Mutating an antibody against an archaeal monooxygenase

The target is an antibiotic biosynthesis monooxygenase from Sulfolobaceae. The site spans helices, strands and a loop, mostly toward the end of the chain, and mixes hydrophobic with charged side chains.

Target sequence: MVSAIITYKVKSEKIKDFEEKAMAMIGLLRKNAKGLNDIKLYRNVEDFTEYIIYMEWENITELMEFPFYSYFKDIMEYGSKNVLIEKPKLRILG

Starting antibody Fv: VH: EVQLVESGGGLVQPGGSLRLSCAASGFIFIRSIMHWVRQAPGKGLEWVAATWVASGRTTYADSVKGRFTISADTSKNTAYLQMNSLRAEDTAVYYCARDLDDNYGDLGYWGQGTLVTVSS VL: DIQMTQSPSSLSASVGDRVTITCRASQSIGGWLAWYQQKPGKAPKLLIYSDSTLQSGVPSRFSGSRSGTDFTLTISSLQPEDFATYYCQQDSYPLTFGQGTKVEIK

Here is the predicted structure of the unmutated complex.
Amino acid sequence: MVSAIITYKVKSEKIKDFEEKAMAMIGLLRKNAKGLNDIKLYRNVEDFTEYIIYMEWENITELMEFPFYSYFKDIMEYGSKNVLIEKPKLRILG
Amino acid sequence: EVQLVESGGGLVQPGGSLRLSCAASGFIFIRSIMHWVRQAPGKGLEWVAATWVASGRTTYADSVKGRFTISADTSKNTAYLQMNSLRAEDTAVYYCARDLDDNYGDLGYWGQGTLVTVSS
Amino acid sequence: DIQMTQSPSSLSASVGDRVTITCRASQSIGGWLAWYQQKPGKAPKLLIYSDSTLQSGVPSRFSGSRSGTDFTLTISSLQPEDFATYYCQQDSYPLTFGQGTKVEIK
């Protein structure tokens, strides 16, 4: 069992678009991702432009593989540069 | 302290093969993305390949696809670059590098490089 | 592939001068750009990531900024140890670097 978070900073005018895309991605991961045990989206109540996706995976191999399952990576990469203020940050929790 | 030490460089003839090693210490190797970046004499930096150590996923520059293979051995904390069908334009110093801690996408740590010379 | 066009290719400056180096991306990359310093015979060293965030241990005289697809590295007061070649890099795979800017101290 390994836990991880991804931190996002979202352009204020793109918050609705981000939430829709994030929930769609979460839905796809719940349905298709090998070894995903839990995934949740959180928003910072003190800064509504900041989000965290929390994940629990069976092992680190499956955690590090999940960005490559999606045939949407080109769309997500392009969309994230149009939606996010900065690059998402992945932190693996011990 | 993060350390990356490259080895395996040398002189090789065109069409030959060479295997580079990058011995890593001072960090949790399986959590890393390891890279090879090369620099021909007097030239700029060229990214070559990356491996996601935990999953074994790889990606390559077009100039080396089909000829080079990046890999990692977690039991030895070592990344490798197997270089086949070498050409004169592969002559360079080869650096191994690692993404910045917990902030993937930027090359925060570098080795000192190993020289590969491809000539008749 | 995303091309990074760096200018100038070289410059000479005196200690204390303000130096600027520019890098232009061939398409939108957001703020996903890093700057590296490389001294002769040494490996590159990460200076700045996410266009403007200083890596730990980097002196505050270094700064980065962005306007659209144009990125700037600034050294506010050049020091003798800043003699080096500087590279920009975008982080979408395949990773690509600018061709470098050599800074020589007069």

All structures and binding effects here are computed, not measured. Numbering is sequential along each chain, and antibody residues are marked heavy or light. Each design is compared with the parent sequence, the best so far.

Q: Heavy G105 in CDR-H3 grazes target K87, and light S92 in CDR-L3 grazes K81. What do heavy G105P and light S92F do?

A: Predicted affinity is lower, and no reliable pose emerges. Proline may constrain the loop, or phenylalanine may crowd it.

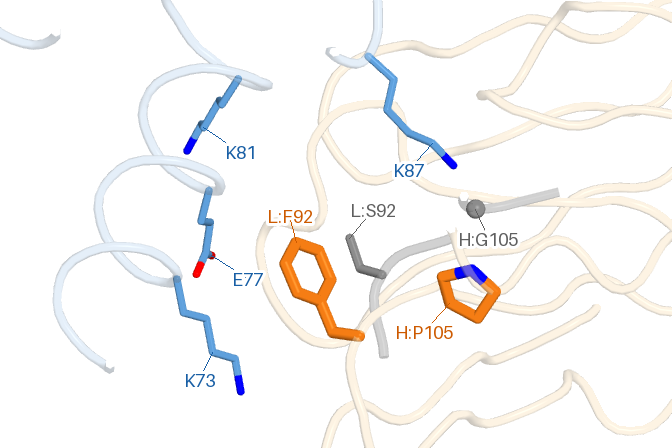
Heavy G105P and light S92F near target K81 and K87, with old side chains gray, new ones orange and target residues blue. The close-ups each come from a single predicted structure, whose polar contacts are dashed; a bond that most other predictions lack is treated as absent in the text.

Q: In CDR-H2, heavy W52 and R57 rest on target F68, and R57 forms a salt bridge with E65. What about heavy W52L/R57H?

A: The pair lowers predicted affinity and leaves the pose uncertain. Shorter side chains probably cover F68 less well, and mostly neutral histidine is a poor partner for E65.

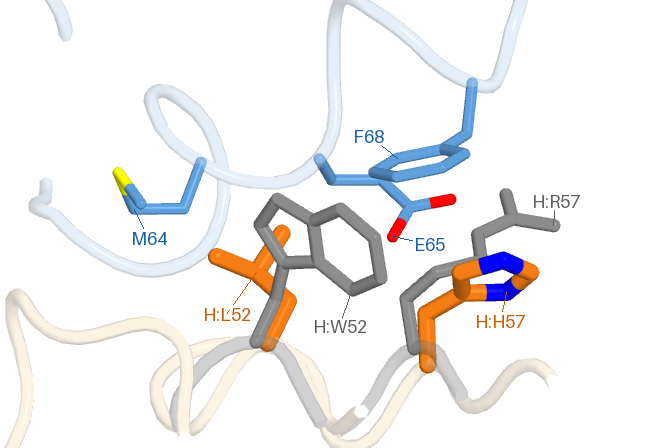
Heavy W52L/R57H on the parent's pose, beside target E65 and F68.

Q: In CDR-H1, heavy I30 lies against target I60, and I33 brushes M64. How does heavy I30W/I33E/R57H fare?

A: Predicted affinity is again lower, with no dependable pose. Losing the E65 salt bridge is a shared suspect, though added bulk or charge could also hurt.

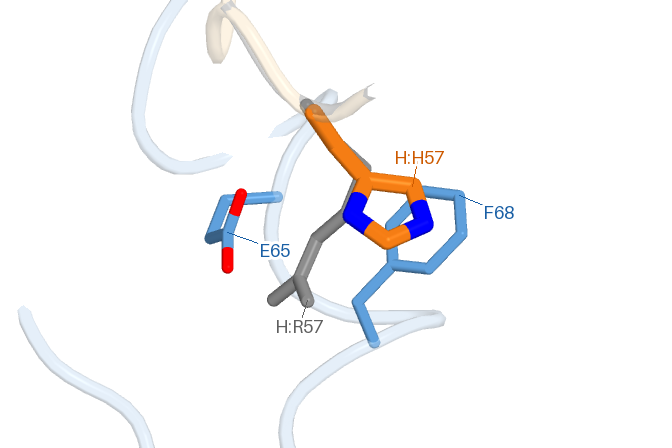
Heavy R57H on the parent's pose, beside target E65 and F68.

Q: Light G30 in CDR-L1 just reaches target K81. What follows from light G30K?

A: Predicted affinity is much higher, and this becomes the parent sequence. The lysine only skims target E77 and K81, but light W32 gains contact with I85, while light S50 meets E86 and hydrogen-bonds to the K87 backbone. Better seating of the light chain may explain the gain.

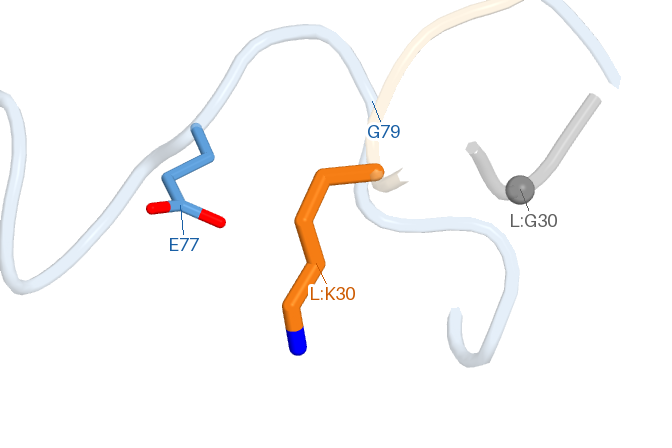
Light G30K near target E77 and G79, with the old binder on the new pose.

Q: Heavy R31 touches target I60 and I92 and hydrogen-bonds to the I92 backbone. Heavy D102 in CDR-H3 touches K89 and shares a backbone hydrogen bond with L90. What does heavy R31Y/D102F bring?

A: It brings higher predicted affinity, and both mutations are kept. Heavy Y31 retains both isoleucine contacts without the hydrogen bond. Heavy F102 keeps its bond and adds packing on target L90 and R91. Aromatic rings plausibly suit this hydrophobic patch, though their separate contributions are unknown.

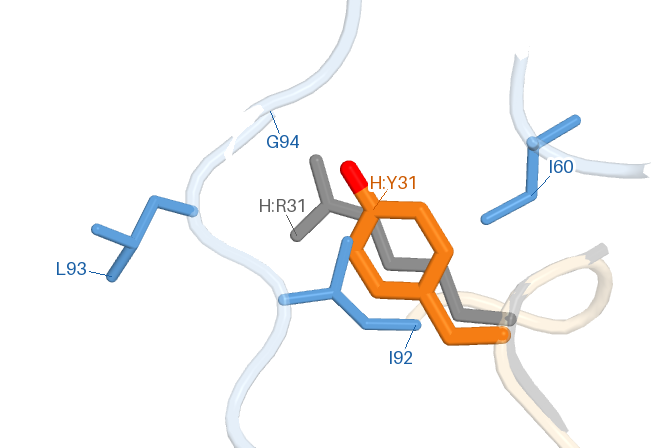
Heavy R31Y beside target I60 and I92.

Q: Heavy Y104 lies on target M64 and L90, its backbone bonded to K87. Light G31 grazes Y78 and K81. What happens with heavy Y104A and light G31Q?

A: Predicted affinity is much lower, and the model cannot place the antibody confidently. Removing the ring may leave a gap, or glutamine may not fit where glycine does.

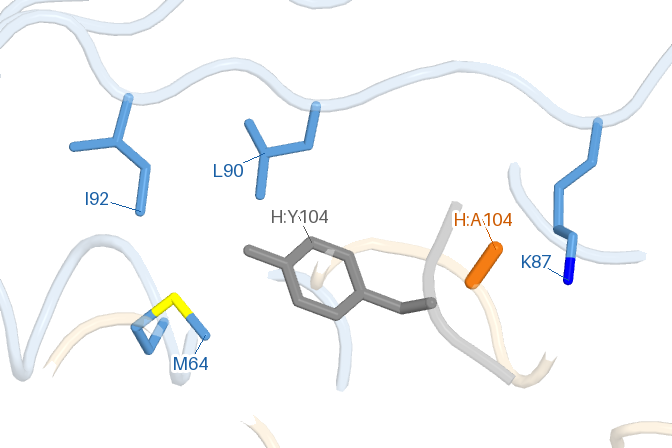
Heavy Y104A on the parent's pose, near target M64, K87 and L90.

Q: Heavy N103 rests against target K89. What does heavy N103L do alone?

A: Predicted affinity is lower. The pose shifts, with leucine reaching target P67, F72, P88 and L90. Heavy F102 loses its L90 backbone bond and R91 contact, and heavy Y104 leaves M64. These losses may outweigh the new packing.

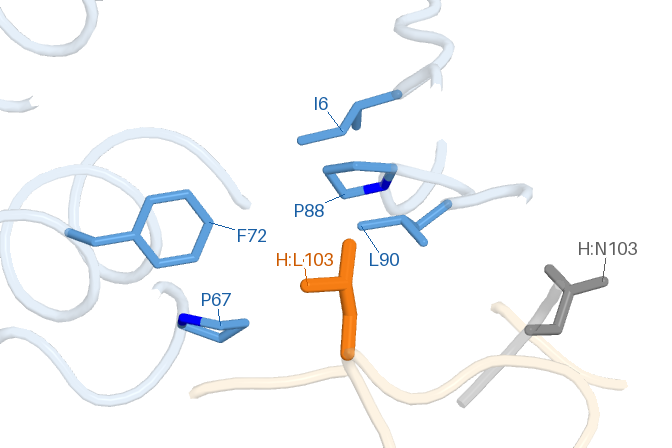
Heavy N103L near target P67, F72 and L90, with the old binder on the new pose.

Q: Heavy I28 and I33 have no steady target contact in the parent sequence. What about heavy I28T/I33V/N103L?

A: This design also has lower predicted affinity. Heavy T28 and V33 make no lasting contact, while L103 meets target P67, F72 and L90. The pose shifts with the same losses, probably driven by the leucine.

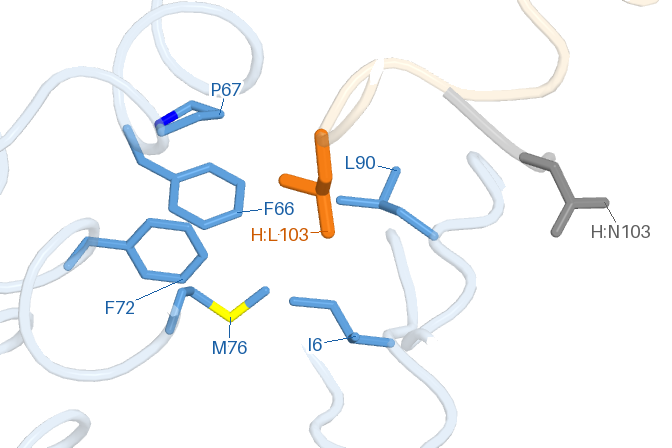
Heavy N103L near target P67, F72 and L90, with the old binder on the new pose.

Q: Light K30 now leans on target Y78, and light W32 spreads over K81 and L84 through K87. What comes of light K30Q/W32N?

A: The result is much lower predicted affinity and no trustworthy pose. Asparagine is unlikely to replace tryptophan's broad surface, and the favorable lysine goes too.

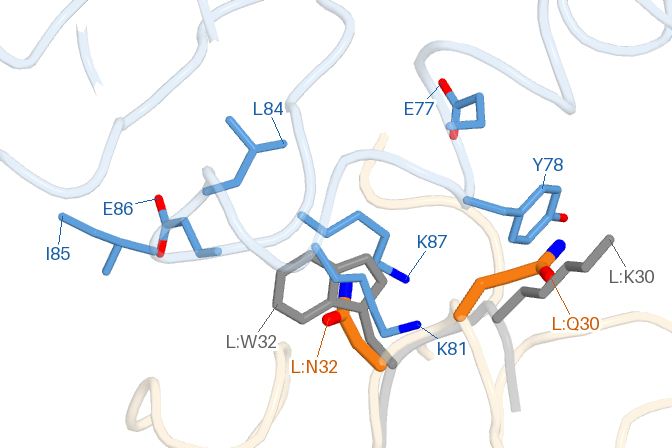
Light K30Q/W32N on the parent's pose, near target Y78, K81 and I85.

Q: Heavy S55 hydrogen-bonds to target E65, heavy N103 touches K89, and light L33 has no steady contact. How do heavy S55L/N103L and light L33V compare?

A: Predicted affinity is lower. Heavy L55 contacts target T61, M64, E65 and F68, L103 contacts P67 and L90, and light V33 stays away. Despite light-chain gains, hydrogen bonds from heavy positions 54, 55 and 102 disappear, a possible cause.

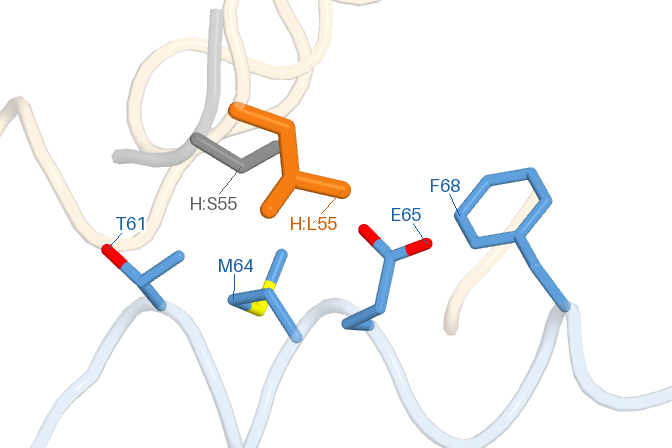
Heavy S55L beside target T61, M64, E65 and F68.

Q: Heavy Y104 covers target M64 and L90, while light Y49 in the framework brushes K89 and light S92 brushes Y78. What about heavy Y104D with light Y49Q/S92A?

A: Together they give lower predicted affinity. Heavy D104 keeps only the backbone bond to K87, light Q49 still brushes K89, and light A92 loses touch. Heavy F102 loses its L90 bond. Aspartate may be unwelcome beside hydrophobic residues.

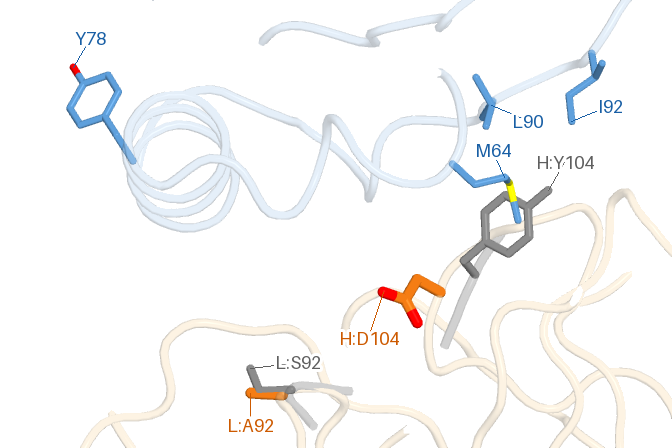
Heavy Y104D and light S92A near target M64, Y78 and L90.

Q: Heavy A54 sits against target I60, its backbone bonded to T61, and heavy D106 forms a salt bridge with K87. What does heavy A54W/D106W do?

A: Predicted affinity is much lower, with the pose unresolved. One tryptophan may crowd the helix, and the other removes a charge pair.

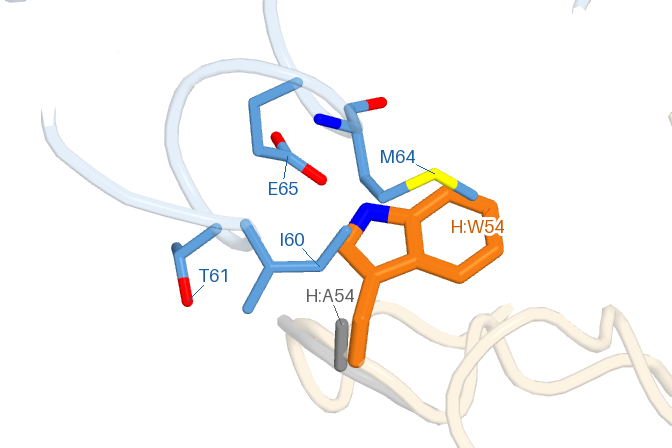
Heavy A54W on the parent's pose, near target I60 and T61.

Q: Light I29 makes glancing contact with target K81. What is the effect of light I29T?

A: Predicted affinity is about the same, so the parent sequence stays. Threonine, similarly branched, contacts K81 just as lightly.

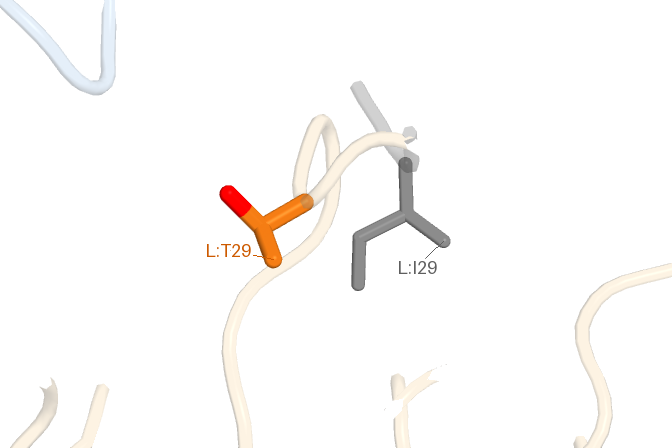
Light I29T, with no target residue close enough to draw.

Q: Heavy R57 engages target E65 and F68. Light S50 in CDR-L2 touches E86 and bonds to the K87 backbone. What about heavy R57W with light S50I?

A: The design has much lower predicted affinity and no convincing pose. Tryptophan cannot form the salt bridge and isoleucine lacks serine's hydroxyl, so either could be responsible.

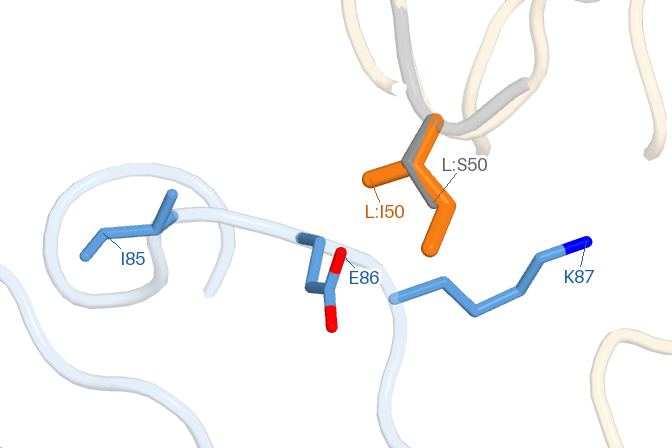
Light S50I on the parent's pose, near target I85, E86 and K87.

Q: Heavy S32 has no steady contact, N103 touches target K89, and Y104 covers M64 and L90. How does heavy S32Y/N103L/Y104S fare?

A: Predicted affinity is higher, and all three are kept. Heavy Y32 grazes target M64, L103 nestles against I6, P67 and L90, and S104 skims K87. Heavy F102 loses its L90 bond, but heavy D101 now bonds to that backbone. A smaller residue at 104 may let the loop settle around the leucine, although no design isolates this.

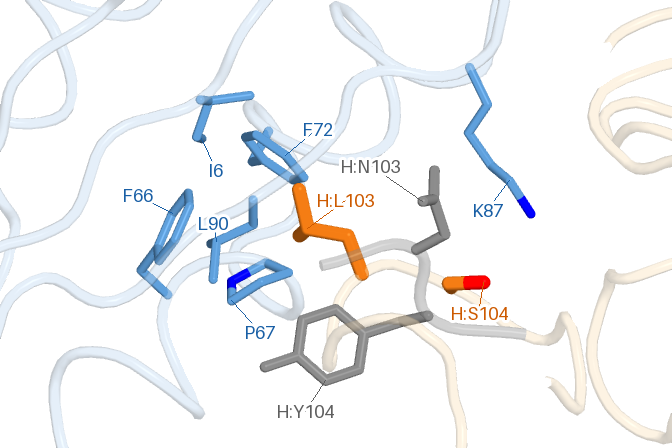
Heavy N103L/Y104S near target I6, P67 and L90, with the old binder on the new pose.

This design is the best overall, with much higher predicted affinity than the start and a confidently modelled interface. It carries light G30K and heavy R31Y/S32Y/D102F/N103L/Y104S.

Final sequence: VH: EVQLVESGGGLVQPGGSLRLSCAASGFIFIYYIMHWVRQAPGKGLEWVAATWVASGRTTYADSVKGRFTISADTSKNTAYLQMNSLRAEDTAVYYCARDLDFLSGDLGYWGQGTLVTVSS VL: DIQMTQSPSSLSASVGDRVTITCRASQSIKGWLAWYQQKPGKAPKLLIYSDSTLQSGVPSRFSGSRSGTDFTLTISSLQPEDFATYYCQQDSYPLTFGQGTKVEIK

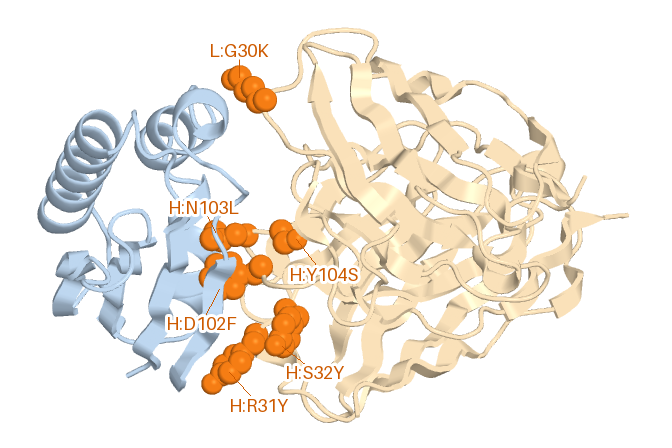
The final complex, with the target pale blue, the antibody pale orange and mutated side chains as orange spheres.

What does this target want? The predictions favor aromatic and aliphatic side chains over target I60, M64, P67, F68, L90 and I92, supplied by heavy Y31, W52, F102 and L103. That leucine is favored only alongside heavy Y32 and S104. Around this patch, they favor heavy S55 and R57 for target E65, aspartates at heavy 106 and light 91 for K87, and a hydrogen bond to the L90 backbone. Along target E77 to K87, they favor light K30, the broad ring of W32 and the small, polar S50.

Judging mostly from combined mutations, the predictions argue against bulk at heavy 54 or light 31 and 50, shrinking either tryptophan, breaking the salt bridges, and adding hydrophobic contact at the expense of hydrogen bonds that nothing replaces.